A glutamate sits on a helix of this target, a phosphoesterase from Coriobacteriia, in a patch that mixes charged side chains with leucines and valines. That patch, spread over helices, strands and loops, is the site considered here, and the binder is a nanobody.

Target sequence: MLVGLVSDTHGTLPSGVARVFSRCQRILHAGDVGSLEVLRELESIAPADAVAGNMDGALTGVLDELLRVTLAGANVIVAHRLEEALRAHRASPADVLVVGHTHVPMVERREGVLVVNPGSVSRPRSAAGATVGVLEIAARGAIARIVAV

Starting nanobody: DVQLVESGGGLVHPGGSLRLSCAASGRTFSIFAEGWFRQAPGKDREFVAAIIVVFEKTYYADSVQGRFTISRDNDKNSVYLQMNSLKPEDTAVYYCAASPKYRSQFEISDFDYWGRGTQVTVSS

Predicted starting complex, target first:
């Protein structure tokens, strides 16, 4: 199962995202969405779930701050901040944490769980520039990759 | 503060059609997603169809894909379920449900408002 990972769009979704996500069955947005138009664009590609980020004040009535989803048998936590995702993981363990906020892409293991930050598509803070993630969930486990857009 | 009232249920022969309606009243501007669930005797309530109101994006359970169509009339604050090619296994109480939040996974716990249900019976 292929899952598109995106974060920190701040109201803008570059056209390259649709190409990278074209084979994804699901999309997860880790917050700072910026506007409902971003969600509309993601939904045109695949079913999308999103959390509110710290800049999403106008969307807090519409978006939850943390989501738990099961995808191809894997438990995934989505939260904007890593600390919130880790706290939820300690309370009820997951297989993958998807986070944002820093605008810096990251794939690493912490506390026995895969942690993925896809970076920012609109306001990157790394030499990689605008990025997204792709999560592959298989019987043997989950792996993630960062992709420039 | 949202009230949902279903109508249009009844008895139909296999292969027949019915159209369910769900009228919403109260603070309807806060509804972000609407849908239909069903419960057959002795079974758990299950998802049938949903619409994300703002995006007009529709979702269907596999068991009804291609036979059922969900639609919405924004002026009447009403959602409809057109059910074609009905089978005996479609016999259930059908419930309208609404959520004030963005959803793309449609679990019972994701919906805050529920109607009382309308009976659909598919029998020879």
């Amino acid at each position: 199962m292929l899952v598109g990972l995106v974060s920190d769009t701040h109201g803008t979704l570059p056209s390259g995202v649709a190409r990278v996500f074209s084979r994804c069955q699901r999309i997860l947005h880790a917050g700072d969405v910026g506007s409902l138009e971003v969600l509309r664009e993601l939904e045109s590609i695949a079913p999308a779930d999103a959390v509110a980020g710290n800049m999403d004040g106008a969307l807090t009535g519409v978006l939850d701050e943390l989501l738990r989803v099961t995808l191809a048998g894997a438990n995934v936590i989505v939260a904007h901040r890593l600390e919130e995702a880790l706290r939820a993981h300690r309370a009820s363990p997951a297989d993958v944490l998807v986070v944002g906020h820093t605008h810096v892409p990251m794939v690493e293991r912490r506390e026995g769980v895969l942690v993925v930050n896809p970076g920012s598509v609109s306001r990157p803070r790394s030499a990689a520039g605008a990025t997204v993630g792709v999560l592959e969930i298989a019987a043997r486990g989950a792996i993630a990759r960062i992709v420039a857009v | 503060d949202v009230q949902l009232v279903e109508s249009g249920g009844g008895l139909v022969h296999p292969g027949g059609s019915l159209r369910l309606s769900c009228a919403a009243s109260g603070r309807t501007f806060s509804i972000f997603a609407e849908g239909w669930f069903r419960q057959a005797p002795g079974k758990d309530r299950e998802f049938v169809a949903a619409i994300i109101v703002v995006f007009e994006k529709t979702y269907y359970a596999d068991s009804v894909q291609g036979r059922f169509t969900i639609s919405r009339d924004n002026d009447k604050n009403s959602v409809y379920l057109q059910m074609n090619s009905l089978k005996p296994e479609d016999t259930a109480v059908y419930y309208c449900a609404a959520s004030p939040k963005y959803r793309s996974q449609f679990e019972i716990s994701d919906f805050d408002y529920w109607g009382r249900g309308t009976q659909v019976t598919v029998s020879s």

Every structure and binding outcome here is predicted by computer, and none is measured. Residues are numbered sequentially along each chain, with no antibody scheme. Each trial alters the best design so far, called the parent.

The first trial makes two changes in CDR3, P100F/Q105R. The starting nanobody has no reliable pose, so the old residues have no contacts to describe. With both changes, binding would probably improve, and the pair is carried forward. Phe100 only grazes the target's Gly61 and Val62, while Arg105 lies against its Arg26, Asp49 and Val69. Arginine's long side chain may suit this partly acidic, partly greasy surface despite the like charge of Arg26, but neither change can be credited alone.

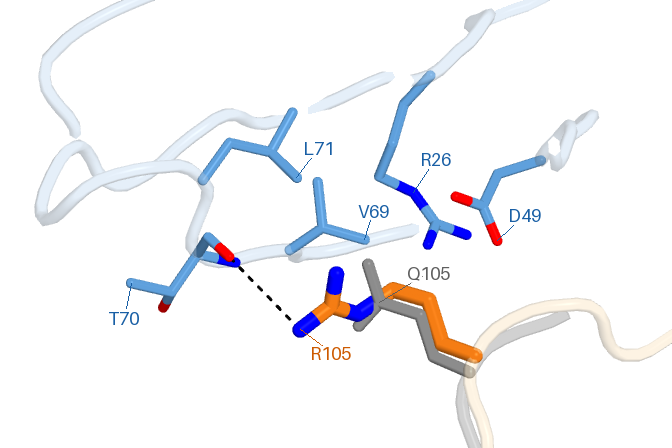
Q105R beside the target's Arg26, Asp49 and Val69, with the old side chain gray, the new one orange and target residues blue. The close-ups each come from a single predicted structure, whose polar contacts are dashed; the text counts only contacts that most of the models share.

R103S replaces a CDR3 arginine that forms a salt bridge with the target's Asp64. The prediction is that binding stays about the same, so the parent stands. Ser103 just brushes the target's Asp49, and the binder's Tyr102 gains packing there, which may help offset the lost bridge.

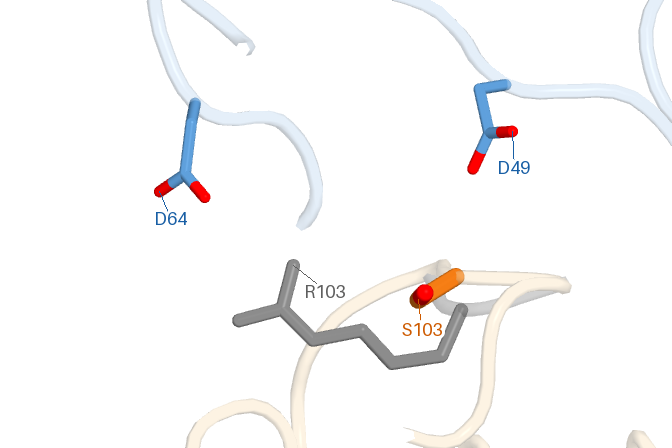
R103S with the target's Asp49 and Asp64.

Y102P changes the tyrosine next door. Tyr102 packs against the target's Leu39, Glu43, Ala48 and Leu63, hydrogen bonds to Glu43 and the backbone of Ala48, and pairs backbone to backbone with Val62. Following this change, the nanobody is predicted to bind far more weakly, and the variant is dropped. No dependable pose remains. Proline lacks the aromatic ring, the hydroxyl and the backbone NH, so it probably removes several supports at once.

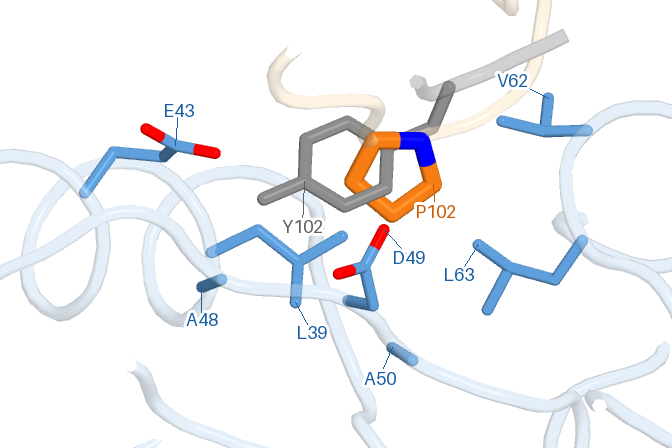
Y102P among the target's Leu39, Glu43, Ala48, Val62 and Leu63.

In CDR2, Y59W swaps a tyrosine that hydrogen bonds to the target's Glu43 and rests on its Pro47. The variant is modelled as a weaker binder and is set aside. Trp59 finds no lasting contact, and the binder's Ile52 loses its packing on Glu43, although Lys57 gains a salt bridge there. Tyrosine's shape and hydroxyl seem to matter more than aromatic bulk.

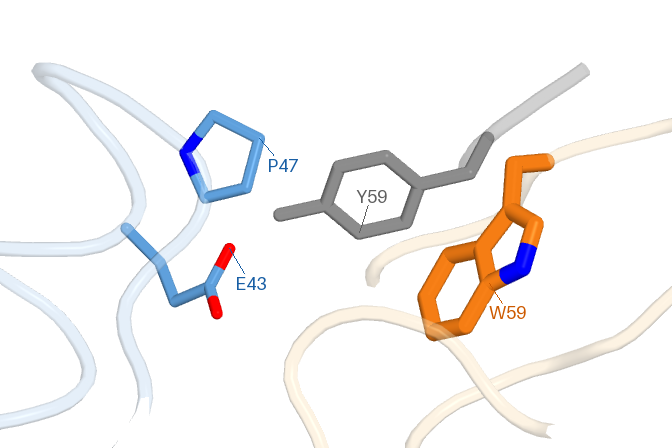
Y59W with the target's Glu43 and Pro47.

F29S replaces a CDR1 phenylalanine that has no steady contact with the target. The computed result is tighter binding, and the change is kept. Ser29 makes no steady contact either, so the contacts don't explain the gain.

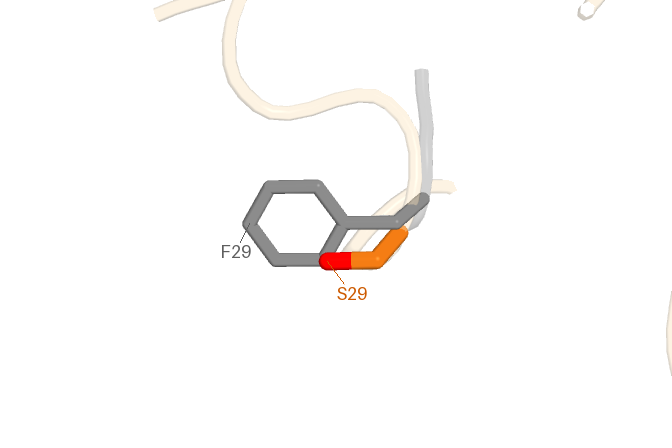
F29S, with no target residue near enough to draw.

Also in CDR1, F32M changes a ring that packs on the target's Leu36 and Val62. With methionine here, the nanobody is expected to outbind its parent, and it becomes the new one. Met32 holds on to Val62. Elsewhere, the binder's Lys57 forms a salt bridge with the target's Glu43, while its Ser104 gives up a hydrogen bond to Arg26 for one to Glu43 and packs on Ala48. A flexible hydrophobic side chain may let the other loops settle more closely around the glutamate.

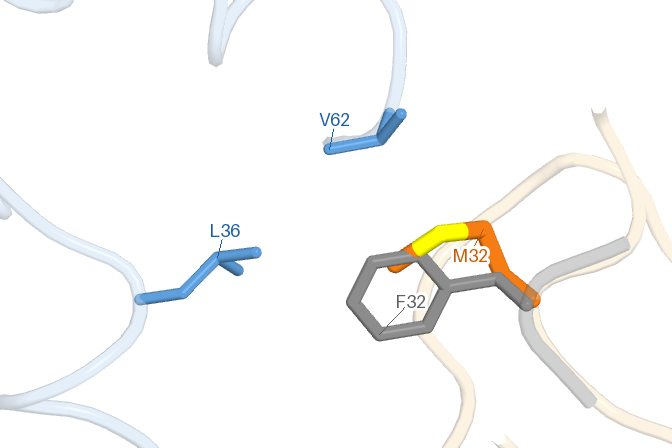
F32M beside the target's Leu36 and Val62.

V54P alters a CDR2 valine whose backbone hydrogen bonds to the target's Arg40. With proline in its place, binding would probably be stronger, so the change joins the parent. Pro54 loses that bond and makes no steady contact. Proline might stiffen the loop in a useful shape, but the contacts themselves offer no explanation.

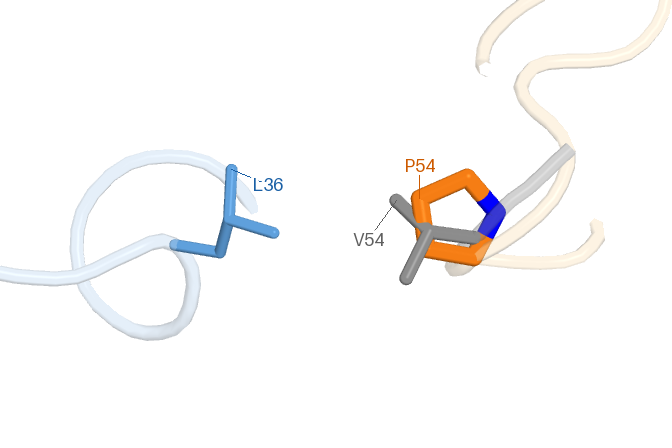
V54P near the target's Leu36.

E107G removes a CDR3 side chain with no lasting hold on the target. Binding is predicted to be essentially unchanged, and the parent stays. Gly107 also makes no steady contact, and shifts around the binder's Tyr102 and Ser104 appear to bring no net benefit.

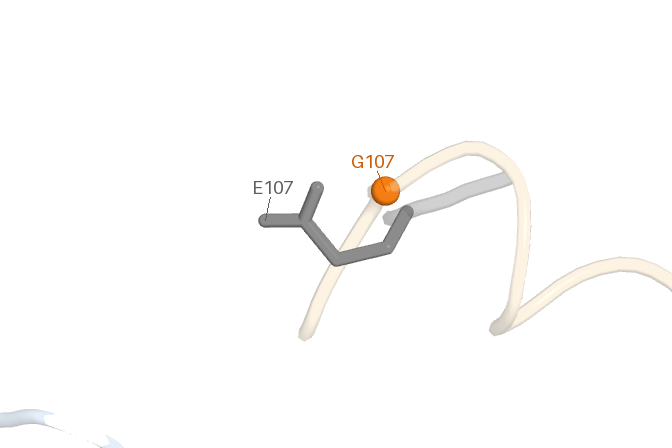
E107G, with no target residue within drawing range.

R103S/I108V pairs two CDR3 changes. Arg103 still bridges to the target's Asp64, while Ile108 has no steady contact. Following both changes, the modelled binding is weaker, and neither is kept. Ser103 only skims the target's Asp49, and Val108 stays off the interface. The binder's Lys101 takes over the bridge to Asp64 but loses its hydrogen bond to the Leu63 backbone, and Ser104 loses its bond to Glu43 and its packing on Ala48. That rearrangement may be the cost, though this trial cannot separate the two changes.

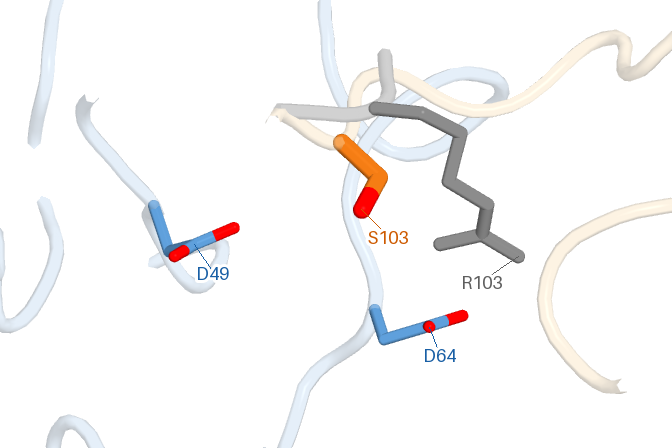
R103S, from R103S/I108V, with the target's Asp49 and Asp64.

D110N neutralizes a CDR3 aspartate that makes no stable contact with the target. The variant shows no predicted gain or loss and is not adopted. Asn110 stays off the interface too, so this charge seems to matter little.

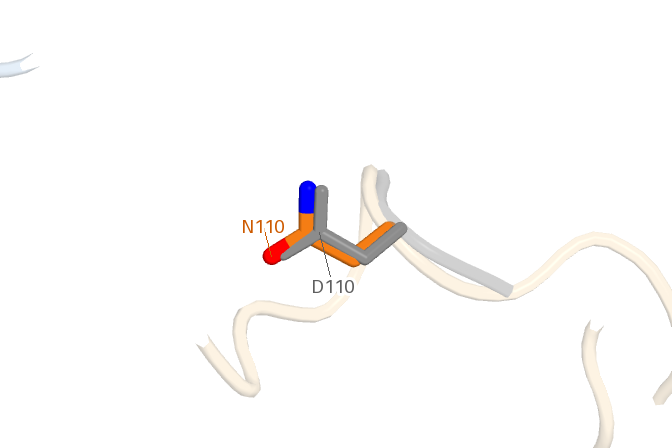
D110N, with no target residue close enough to show.

E34S/E56G removes a glutamate each from CDR1 and CDR2, neither in steady contact with the target. The computed binding is about the same, leaving the parent in place. The smaller replacements form no lasting contacts, which fits an unchanged result.

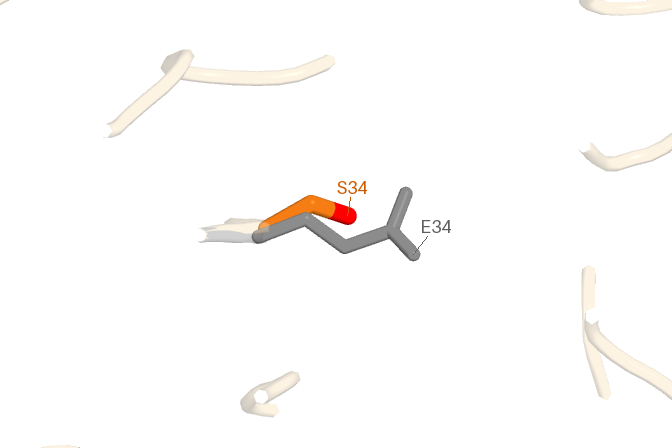
E34S, from E34S/E56G, with no target residue near enough to draw.

E34S/R103S changes the non-contacting Glu34 together with Arg103, the binder's link to the target's Asp64. With both included, the nanobody is expected to underperform its parent, and the pair is dropped. Ser34 makes no steady contact, Ser103 grazes the target's Asp49, and the binder's Lys101 and Ser104 rearrange just as they do with R103S/I108V. The repeat casts suspicion on the shared change, R103S.

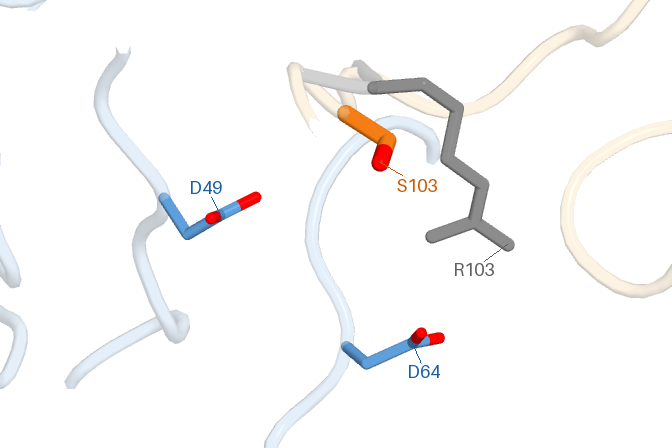
R103S, from E34S/R103S, with the target's Asp49 and Asp64.

E34S is next tried alone, again replacing a glutamate with no steady target contact. Binding would probably be unaffected, and the parent is retained. Ser34 stays off the interface, though the binder's Arg105 gains a salt bridge to the target's Asp49. This points to R103S as the likely liability in the earlier pairs. Since it was neutral in an earlier parent, the value of Arg103 apparently depends on the surrounding design.

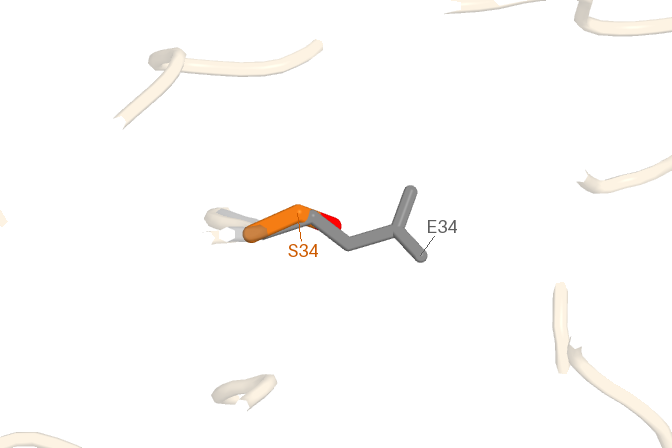
E34S alone, with no target residue within drawing range.

R105W replaces the CDR3 arginine that packs on the target's Asp49 and Val69, close to the like charge of Arg26. The prediction is much weaker binding, so arginine stays. Trp105 does find packing, against the target's Arg26, Leu28, Asp49 and Leu71, but the binder's Lys101 loses its hydrogen bond to the Leu63 backbone and Ser104 its bond to Glu43. The rigid ring may push CDR3 out of position, and it offers no positive charge to Asp49.

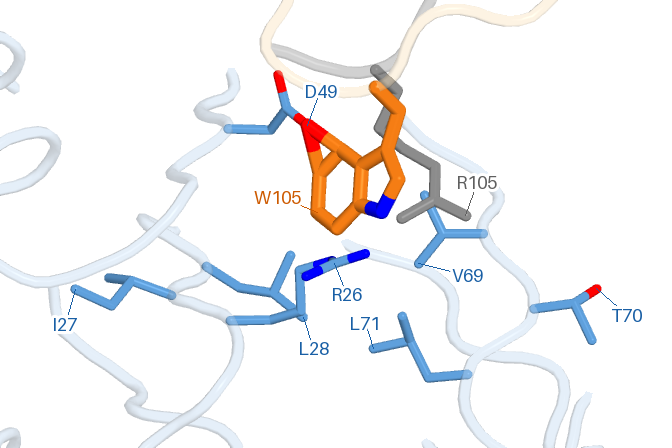
R105W among the target's Arg26, Leu28, Asp49, Val69 and Leu71.

K57H changes a CDR2 lysine that holds the target's Glu43 through a salt bridge and a hydrogen bond to its backbone. Following the swap, the nanobody is predicted to bind more weakly, and lysine is retained. His57 merely packs against Glu43, and the binder's Ser104 also loses its bond to that residue. Shorter and mostly uncharged, histidine is probably a poor stand-in for lysine here.

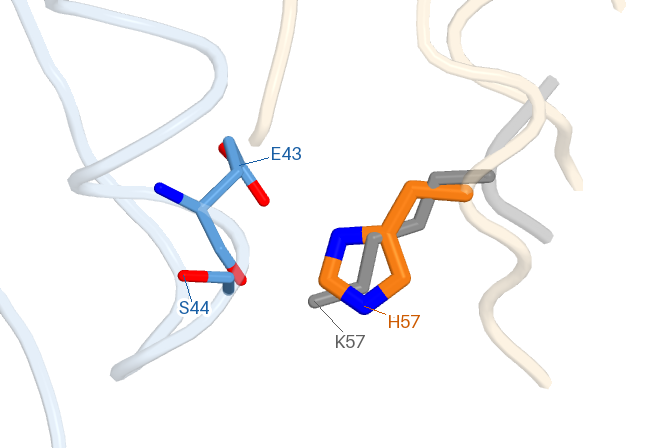
K57H beside the target's Glu43 and Ser44.

Y59M returns to the tyrosine that hydrogen bonds to the target's Glu43 and packs on its Pro47. The variant is modelled as a far weaker binder and is discarded. Met59 keeps neither contact, and the binder's Lys101 loses its bond to the target's Leu63 backbone. As with tryptophan, a hydrophobic side chain without tyrosine's hydroxyl-tipped ring seems unable to serve both partners.

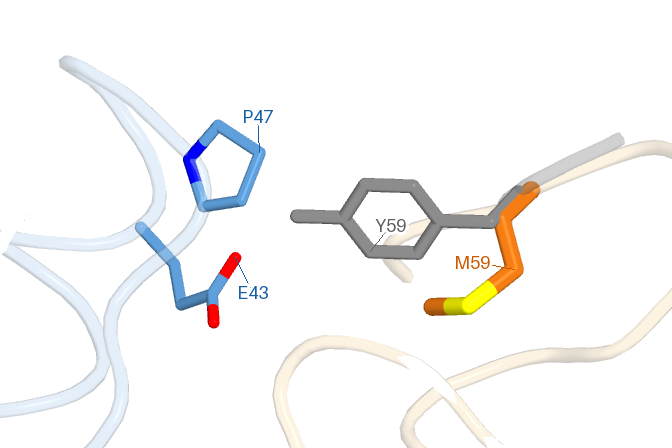
Y59M with the target's Glu43 and Pro47.

The best design overall carries F29S/F32M/V54P/P100F/Q105R. It has a confidently modelled interface and is predicted to bind far better than the starting nanobody.

Final sequence: DVQLVESGGGLVHPGGSLRLSCAASGRTSSIMAEGWFRQAPGKDREFVAAIIVPFEKTYYADSVQGRFTISRDNDKNSVYLQMNSLKPEDTAVYYCAASFKYRSRFEISDFDYWGRGTQVTVSS

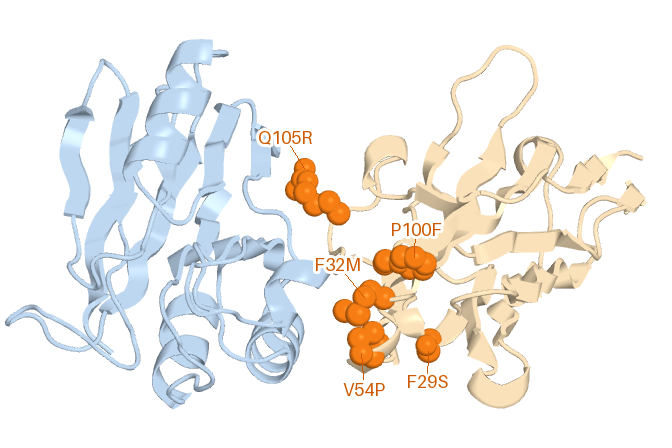
The whole final complex, with the target pale blue, the binder pale orange and the side chains that differ from the start as orange spheres.

The predictions favor a binder that surrounds the target's Glu43. The binder's Lys57 supplies a positive charge, Tyr59, Tyr102 and Ser104 supply hydroxyls, and Ile52 and Phe55 pack alongside. Both tyrosines also need to fill hydrophobic space, with Tyr59 on the target's Pro47 and Tyr102 against its Leu39, Ala48 and Leu63. The target's Leu36 and Val62 take a hydrophobic partner at binder position 32, where methionine is favored over phenylalanine. In CDR3, Lys101 bonds to the target's Leu63 backbone, and arginines are preferred at 103, facing Asp64, and at 105, over Asp49 and Val69.

Away from steady contact, the predictions favor serine at binder position 29 and proline at 54, and are largely indifferent to the changes tried at 34, 56, 107 and 110. They argue against proline at 102, tryptophan or methionine at 59, histidine at 57, tryptophan at 105 and, in the final design, serine at 103.